# Fitting a minibinder to a SufE family protein

The target is a SufE family protein from Bacteroidales. Its binding site combines a helix near the C-terminus with a neighbouring stretch of helix, loop and strand.

Target sequence: MSLIDEREAEIIEEFSFSDDWLDIYQLIIDKGNDGAGIDARYKDDSHLIEGCQSKVWVNAEMVDGKVYYQGESNTEIVNGIVSILVYILSGNEPQDILDAKLTFIDKIGLQEHLTPTRSNGMLAMIKQMRLYAMAFAAQQQK

Starting binder, 66 residues: GDEDDEAEEDLRFFIKAAKKVLKHIIEQMKRKGEDNAEAVKKVKKAFQKFFFKYFKFDDDLFDFDQ

Co-folded model of the target and the binder:
Amino acid sequence: MSLIDEREAEIIEEFSFSDDWLDIYQLIIDKGNDGAGIDARYKDDSHLIEGCQSKVWVNAEMVDGKVYYQGESNTEIVNGIVSILVYILSGNEPQDILDAKLTFIDKIGLQEHLTPTRSNGMLAMIKQMRLYAMAFAAQQQK
Amino acid sequence: GDEDDEAEEDLRFFIKAAKKVLKHIIEQMKRKGEDNAEAVKKVKKAFQKFFFKYFKFDDDLFDFDQ
């Protein structure tokens, strides 16, 4: 079982405590508040996610063949979403990130309950994080 | 049609995002002293190849029109 699979399973289990979306919503916010955020030096226009109406900054670096993300948003729900994505995807090889299915999104109700604007923002975040993984995989090519 | 316009707008966002990411990777290579011209050319070529491969399948991960 990959680290991504393990971390997705942890998130899914943690979010199983309630069927009430208001409780799930609060836990998402709490994940953002407990997240490390992003180093202030990356809070500029070049690290903003394209196609997201909230301000979301993402950076990625590769260390010893593994990708480490930082992410933060100026809105609570989006900050929670990016923080969960950072937790699940960081510390993995580029190819594992690219192959990830991110099944937690459906299983904790994000697909069903997010507004179209927030859903589009989440998709944009995932696409940007995968683009970083693609670029690091490209860098590893001989 | 309207589907063609939406797909074109999505592609424009992806291209812009891809250019930002590539710029950051090259900047990171520069900081590490790994940015010789051959290395940068190789990363650009490989990245374009990966972009085409994965870009076609990303929409299957999320169907927000359900």

All structures and binding changes here are computed, not measured. Each variant edits the reference, the best design so far. Edited residues are always the binder's, and the partners they touch are the target's.

## Variant 1

Problem: We put asparagine in place of both His24 and Ala46, and tyrosine in place of Phe62. His24 hydrogen-bonds to target Ser46 and Tyr132, Ala46 touches Ala138, and Phe62 meets Leu123 and Ile126. Is this bad news for binding?

Solution: No, predicted binding rises, and this becomes the reference. Asn24 keeps both partners, while Tyr62 loses steady contact. Asn46 adds a hydrogen bond to the Ala138 backbone, plausibly helping, though no edit is isolated.

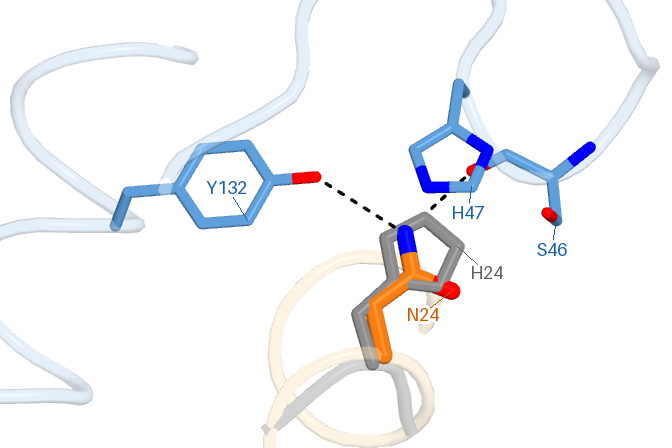
Asparagine (orange) in place of His24 (gray), with target Ser46, His47 and Tyr132 (blue). Each close-up shows one of several predicted models, with close polar atoms joined by dashes; the text follows the consensus of the predictions, so the two can differ.

## Variant 2

Problem: Arginine goes in place of Lys20, which salt-bridges target Glu50, with glutamine for Val21 and tyrosine for Phe47, both against Leu131. Is binding better, or not?

Solution: Not. It is predicted to be far worse. The binder cannot be placed reliably, so we can only suspect that polar groups disrupt the hydrophobic patch.

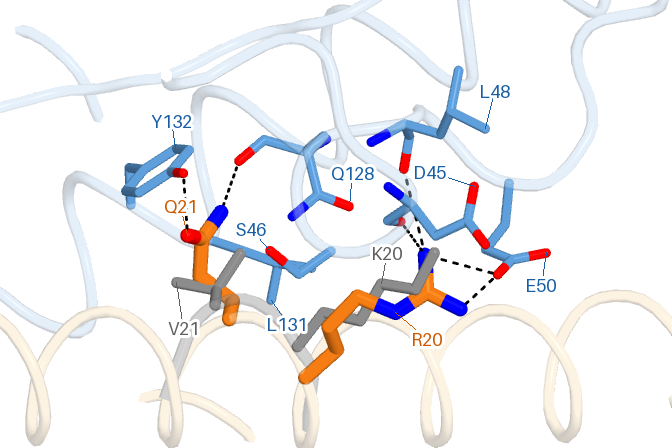
Arginine for Lys20 and glutamine for Val21, with target Glu50 and Leu131.

## Variant 3

Problem: Take methionine in place of both Ile25 and Phe50, and aspartate for Asn46. Ile25 touches target Tyr132, the others Ala138. Is the association less stable?

Solution: Yes, far less in the model. Met25 leaves Tyr132, Met50 trades Gln141 for Met134, and Asp46 loses the backbone hydrogen bond. Aspartate cannot donate one as asparagine does, which may contribute.

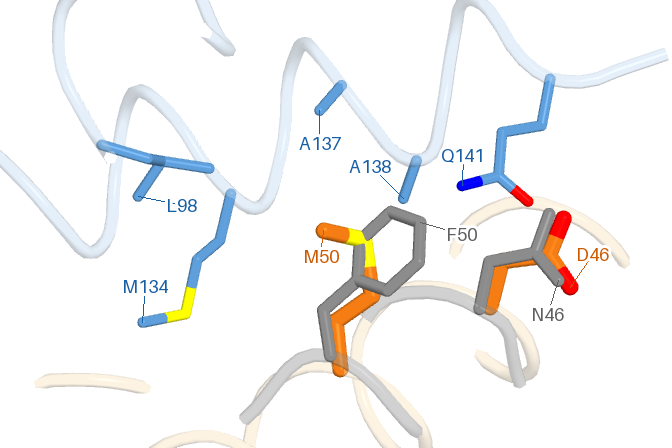
Methionine for Phe50 and aspartate for Asn46, with target Met134 and Ala138.

## Variant 4

Problem: Try tyrosine in place of Phe14 and isoleucine for Val21, both on target Leu131, plus glutamine for Lys32, which bonds to the Met62 backbone. Bad news?

Solution: No, the prediction is about neutral, and the reference stays. Ile21 keeps valine's partners, while Tyr14 leaves Leu131 and Gln32 releases Met62. Those contacts may be dispensable, or their loss offset.

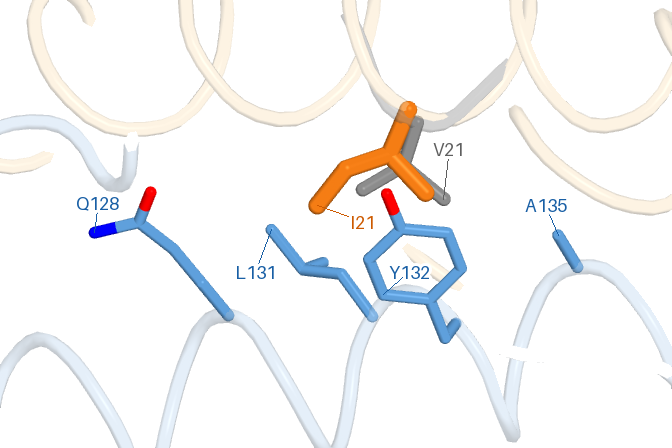
Isoleucine for Val21, with target Gln128, Leu131 and Tyr132.

## Variant 5

Problem: Isoleucine goes in place of both Phe47 and Tyr54, which share target Met134, and histidine in place of Glu34, which grazes Gln139. Is binding better?

Solution: No, computed binding is far worse. Ile47 retains only Ala135, Ile54 only Met134, and His34 has no lasting partner. Isoleucine probably lacks the reach of the rings.

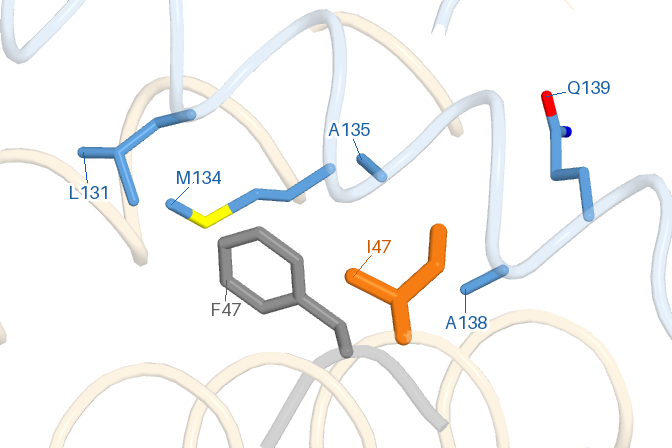
Isoleucine for Phe47, with target Leu131, Met134 and Ala135.

## Variant 6

Problem: Consider alanine in place of Val21 and tryptophan for Phe51, both on target Leu131, with threonine for Met29, which brushes Gln139. Does the association weaken?

Solution: Yes, modelled stability falls. Thr29 hydrogen-bonds to Gln139, but Trp51 leaves Leu131 and Ala21 leaves Gln128. Poorer hydrophobic packing may outweigh the added bond.

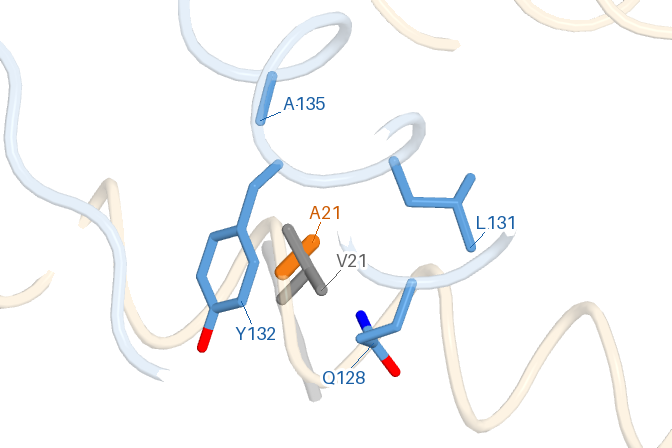
Alanine for Val21, with target Gln128 and Leu131.

## Variant 7

Problem: We put valine in place of Ile25, on target Phe136, phenylalanine for Lys41, which has no steady partner, and methionine for Phe50, on Ala138. Is that bad news?

Solution: No, good news: predicted binding rises, giving a new reference. Val25 keeps its partners, Phe41 finds none, and binder Met50 and Phe51 both reach Met134, possibly improving the fit. Met50 also appeared in variant 3, suggesting its companions caused that loss.

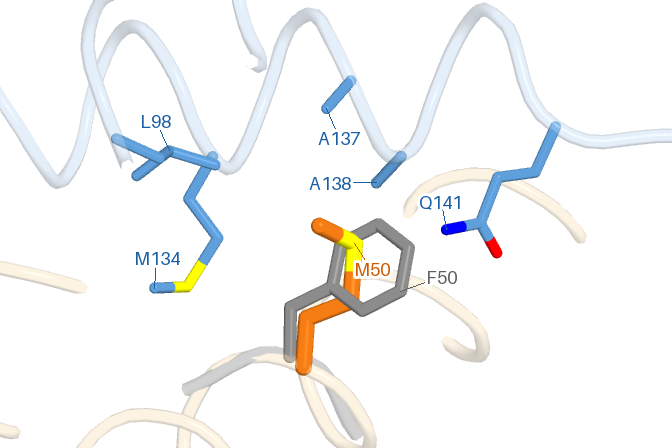
Methionine for Phe50, with target Met134, Ala137 and Ala138.

## Variant 8

Problem: Take glutamate in place of Ala17 and arginine for Lys20, both against target Glu50, plus leucine for Met29, on Gln139. Better, or not?

Solution: Not better; predicted binding is about unchanged, so the reference stays. Leu29 keeps Gln139, Glu17 brings like charge near Glu50, and the salt bridges from binder positions 16 and 20 disappear. Arg20 retains backbone bonds to Asp45 and Leu48, which may matter more.

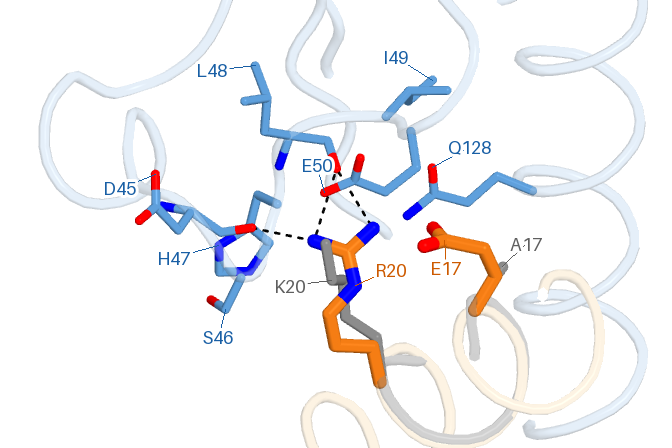
Arginine for Lys20 and glutamate for Ala17, with target Asp45, Leu48 and Glu50.

## Variant 9

Problem: Try valine in place of Phe13, on target Glu50 and Gly51, serine for Asn24, bonded to Ser46 and Tyr132, and histidine for Val43, on Gln139. Is the complex less stable?

Solution: Yes, computed stability drops. His43 gains contacts, but Val13 leaves Gly51 and Ser24 loses its hydrogen bonds, probably because serine is too short to bridge those partners.

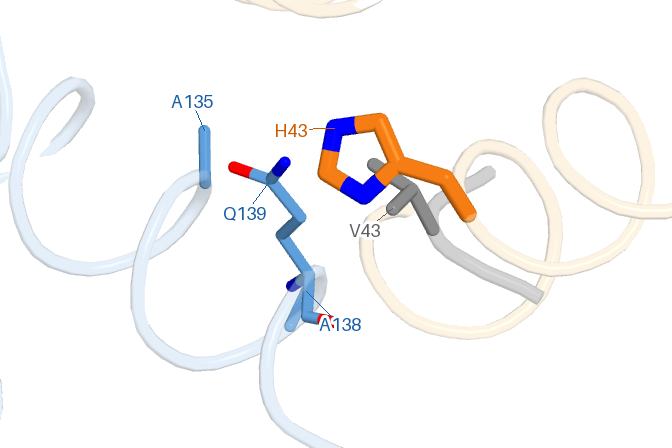
Histidine for Val43, with target Ala135, Ala138 and Gln139.

## Variant 10

Problem: Leucine goes in place of Asn24 and serine in place of Val25, both touching target Tyr132, with methionine for Phe47, on Leu131. Bad news for binding?

Solution: Yes, predicted binding suffers. Met47 keeps the ring's partners, but leucine cannot reproduce asparagine's hydrogen bonds, and Ser25 trades hydrophobic packing for a bond to Gln139. Either loss could matter.

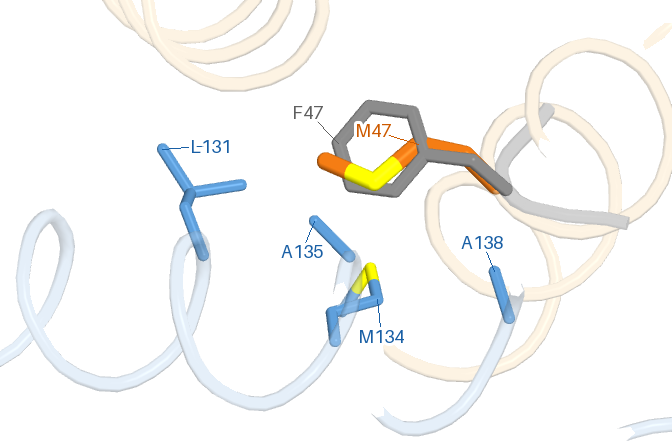
Methionine for Phe47, with target Leu131, Met134 and Ala135.

## Variant 11

Problem: Put tyrosine in place of Phe14 and Phe55, on target Lys127 and Met134 respectively, and asparagine for Gln28, bonded to the Ala60 backbone. Does binding improve?

Solution: No, the prediction barely moves, and we keep the reference. Tyr55 loses steady contact, but Tyr14 keeps Lys127 and Asn28 still reaches Ala60, suggesting a shorter amide suffices.

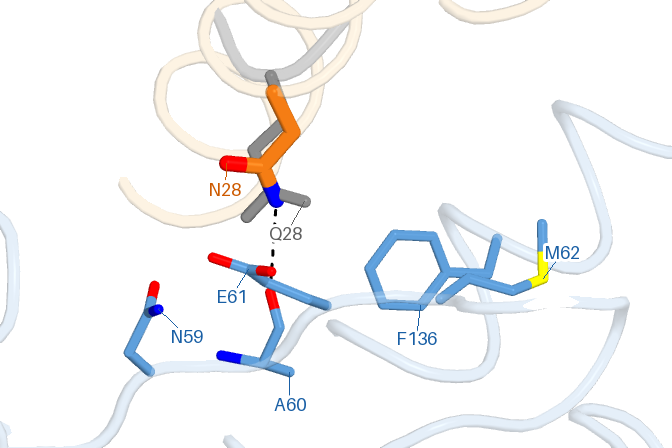
Asparagine for Gln28, with target Ala60 and Glu61.

## Variant 12

Problem: Consider methionine in place of Phe13, on target Glu50 and Gly51, with phenylalanine for Met50 and histidine for Phe51, both on Met134. Is the association less stable?

Solution: Yes, in the model. Met13 keeps only Gly51, and Phe50 adds Gln141. His51 merely skims Leu131 and Met134, so its polar ring may suit this patch poorly.

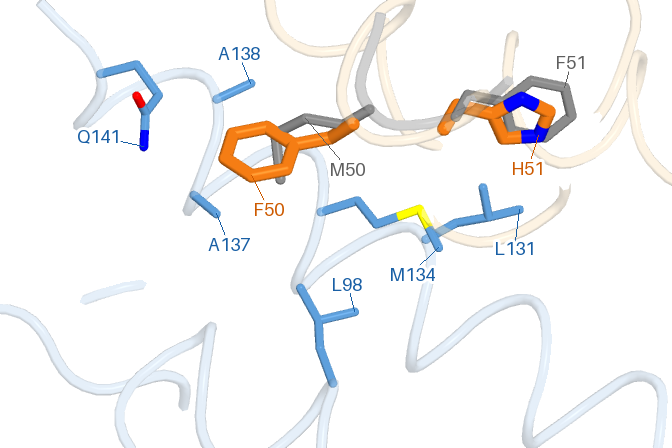
Phenylalanine for Met50 and histidine for Phe51, with target Leu131 and Met134.

## Variant 13

Problem: Take tryptophan in place of Glu34, bonded to target Gln139, with asparagine for Phe47 and serine for Tyr54, both on Met134. Is this bad news?

Solution: Yes, predicted binding suffers greatly. The binder shifts, and Trp34 rests against Gln139 and Lys142. Asn47 and Ser54 disengage, probably too small and polar to cover the hydrophobic surface.

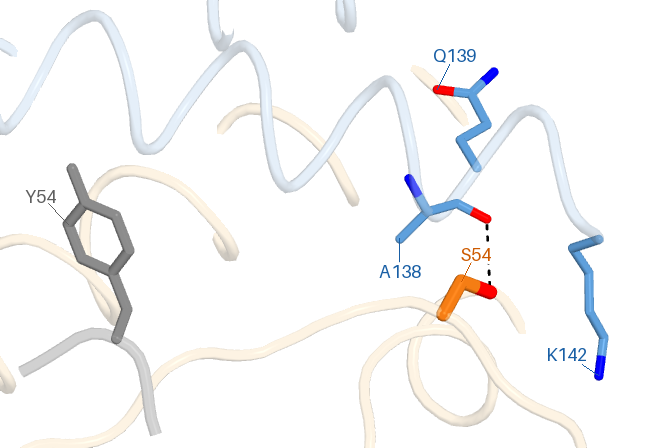
Serine for Tyr54, with the old binder overlaid on the variant's pose and target Ala138, Gln139 and Lys142.

## Variant 14

Problem: Try isoleucine in place of Val25, on target Phe136, asparagine for Lys42, bonded to the Gln141 backbone, and glutamine for Met50, on Met134. Better, or not?

Solution: Not. Computed binding is worse. Ile25 keeps the same partners, while Asn42 and Gln50 only graze the target, pointing to lost reach at 42 or lost hydrophobicity at 50.

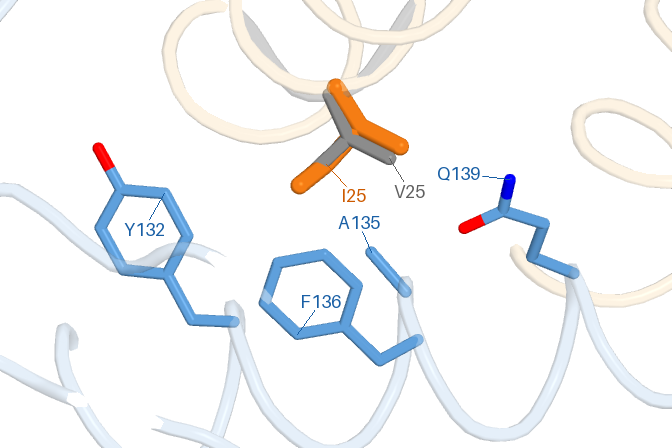
Isoleucine for Val25, with target Tyr132, Ala135 and Phe136.

## Variant 15

Problem: Arginine goes in place of Asn24, bonded to target Ser46 and Tyr132, with asparagine for Val43, on Gln139, and leucine for Phe51, on Leu131 and Met134. Does the association weaken?

Solution: Yes, modelled stability falls sharply. Arg24 bonds to target His47 instead, Asn43 disengages, and Leu51 leaves Leu131. The polar and hydrophobic losses probably add up.

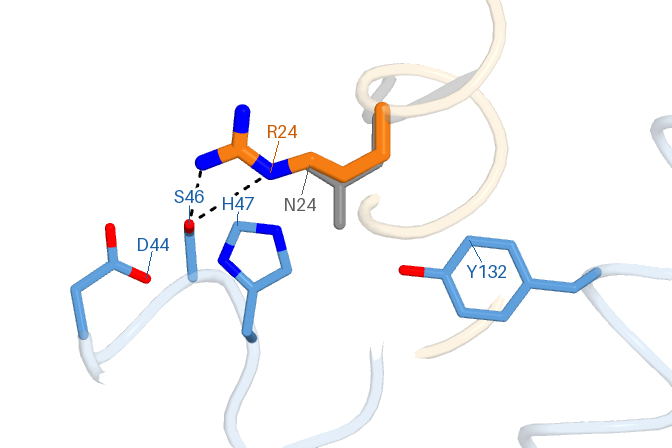
Arginine for Asn24, with target Ser46, His47 and Tyr132.

## Variant 16

Problem: Put glutamate in place of Phe14, on target Lys127, methionine for Asn24, bonded to Ser46 and Tyr132, and valine for Phe47, spanning Leu131, Met134 and Ala135. Bad news?

Solution: Yes, predicted binding falls steeply. Met24 loses the hydrogen bonds and Val47 reaches only Ala135. Glu14 forms a salt bridge with Lys127, apparently too little to compensate.

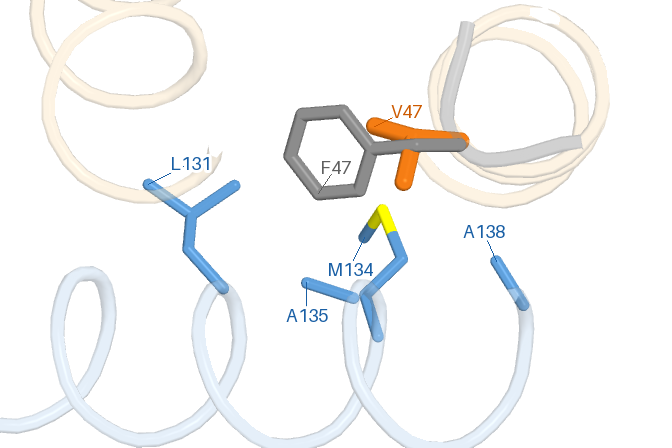
Valine for Phe47, with target Leu131, Met134 and Ala135.

## Variant 17

Problem: Take serine in place of Ala18, glutamine for Val21 and asparagine for Phe47, all touching target Leu131. Is binding better?

Solution: No, it is predicted to be far worse. No trustworthy arrangement emerges to explain why, though burying polar groups against leucine is likely costly.

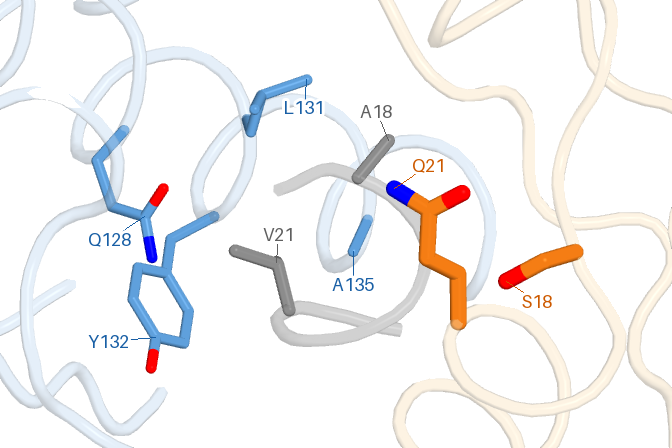
Glutamine for Val21 and serine for Ala18, overlaid on the reference pose with target Leu131 and Tyr132.

## Variant 18

Problem: Try glutamate in place of Ala18, on target Leu131, methionine for Glu34, bonded to Gln139, and arginine for Lys42, bonded to Gln141. Is the complex less stable?

Solution: Yes, far less in the model. Arg42 switches to Gln139, Met34 disengages, and Glu18 hardly meets Leu131, which binder Phe51 also leaves. Charge beside this hydrophobic residue is a plausible culprit.

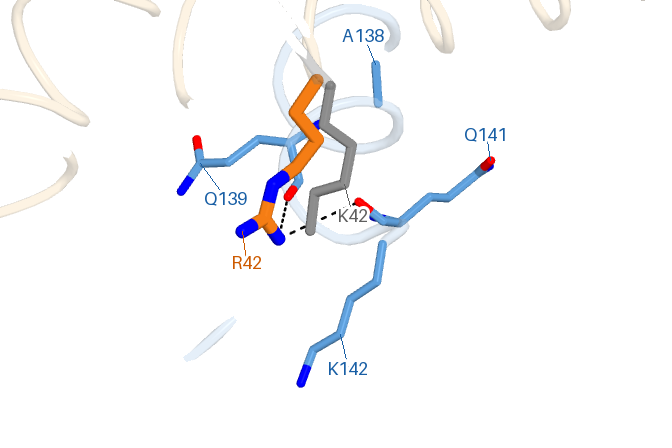
Arginine for Lys42, with target Gln139 and Gln141.

## Variant 19

Problem: We put arginine in place of Phe13, on target Glu50 and Gly51, leucine for Phe14, on Lys127, and isoleucine for Val21, on Gln128, Leu131 and Tyr132. Bad news for binding?

Solution: No, predicted binding rises, making this the reference. Arg13 only brushes its partners, Leu14 and Ile21 keep theirs, and binder Ala17 gains Gln128. Isoleucine may fill space better, but it also appeared in neutral variant 4, so the contacts leave this gain unexplained.

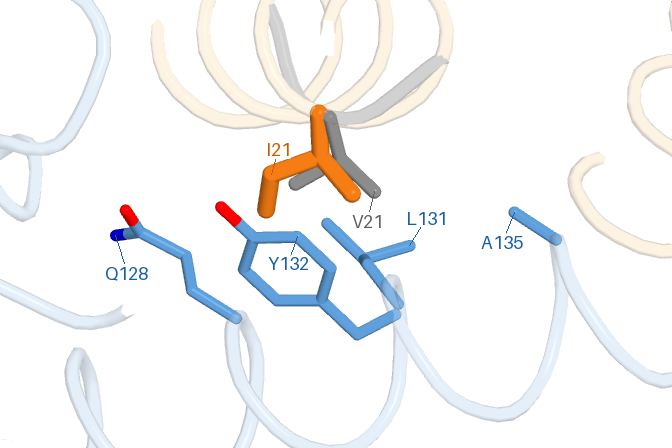
Isoleucine for Val21, with target Gln128, Leu131 and Tyr132.

## What this target wants

Variant 19, which also carries the edits of variants 1 and 7, is the best overall. Its interface is confidently modelled, and its predicted binding far exceeds the starting design's.

Final sequence: GDEDDEAEEDLRRLIKAAKKILKNVIEQMKRKGEDNAEAVFKVKKNFQKMFFKYFKFDDDLYDFDQ

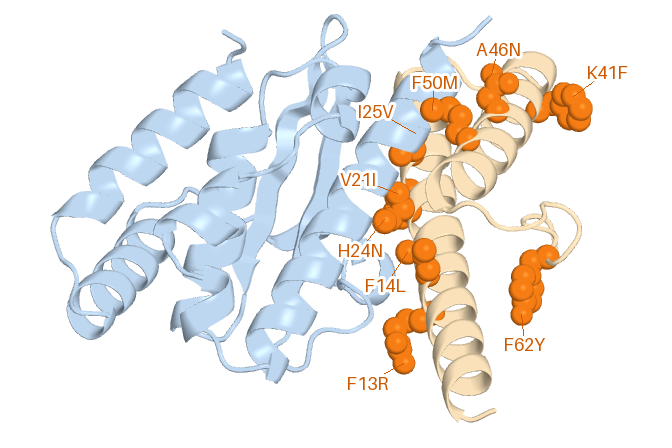
The final complex, with the target pale blue, the binder pale orange and changed side chains as orange spheres.

The predictions favor hydrophobic cover for the target helix around Leu131, Met134 and Ala135. On the binder, that means small Ala18, branched residues at 21 and 25, methionine at 50, and aromatic rings at 47, 51 and 54. Every variant replacing Phe47 fares worse, although always alongside other edits.

Around this core, they favor hydrogen bonds to the target backbone, particularly from binder Asn24, Lys42 and Asn46, with more latitude at 20 and 28. They argue against polar or charged groups facing target Leu131, smaller side chains at binder position 47, and sacrificing core packing for a peripheral polar contact.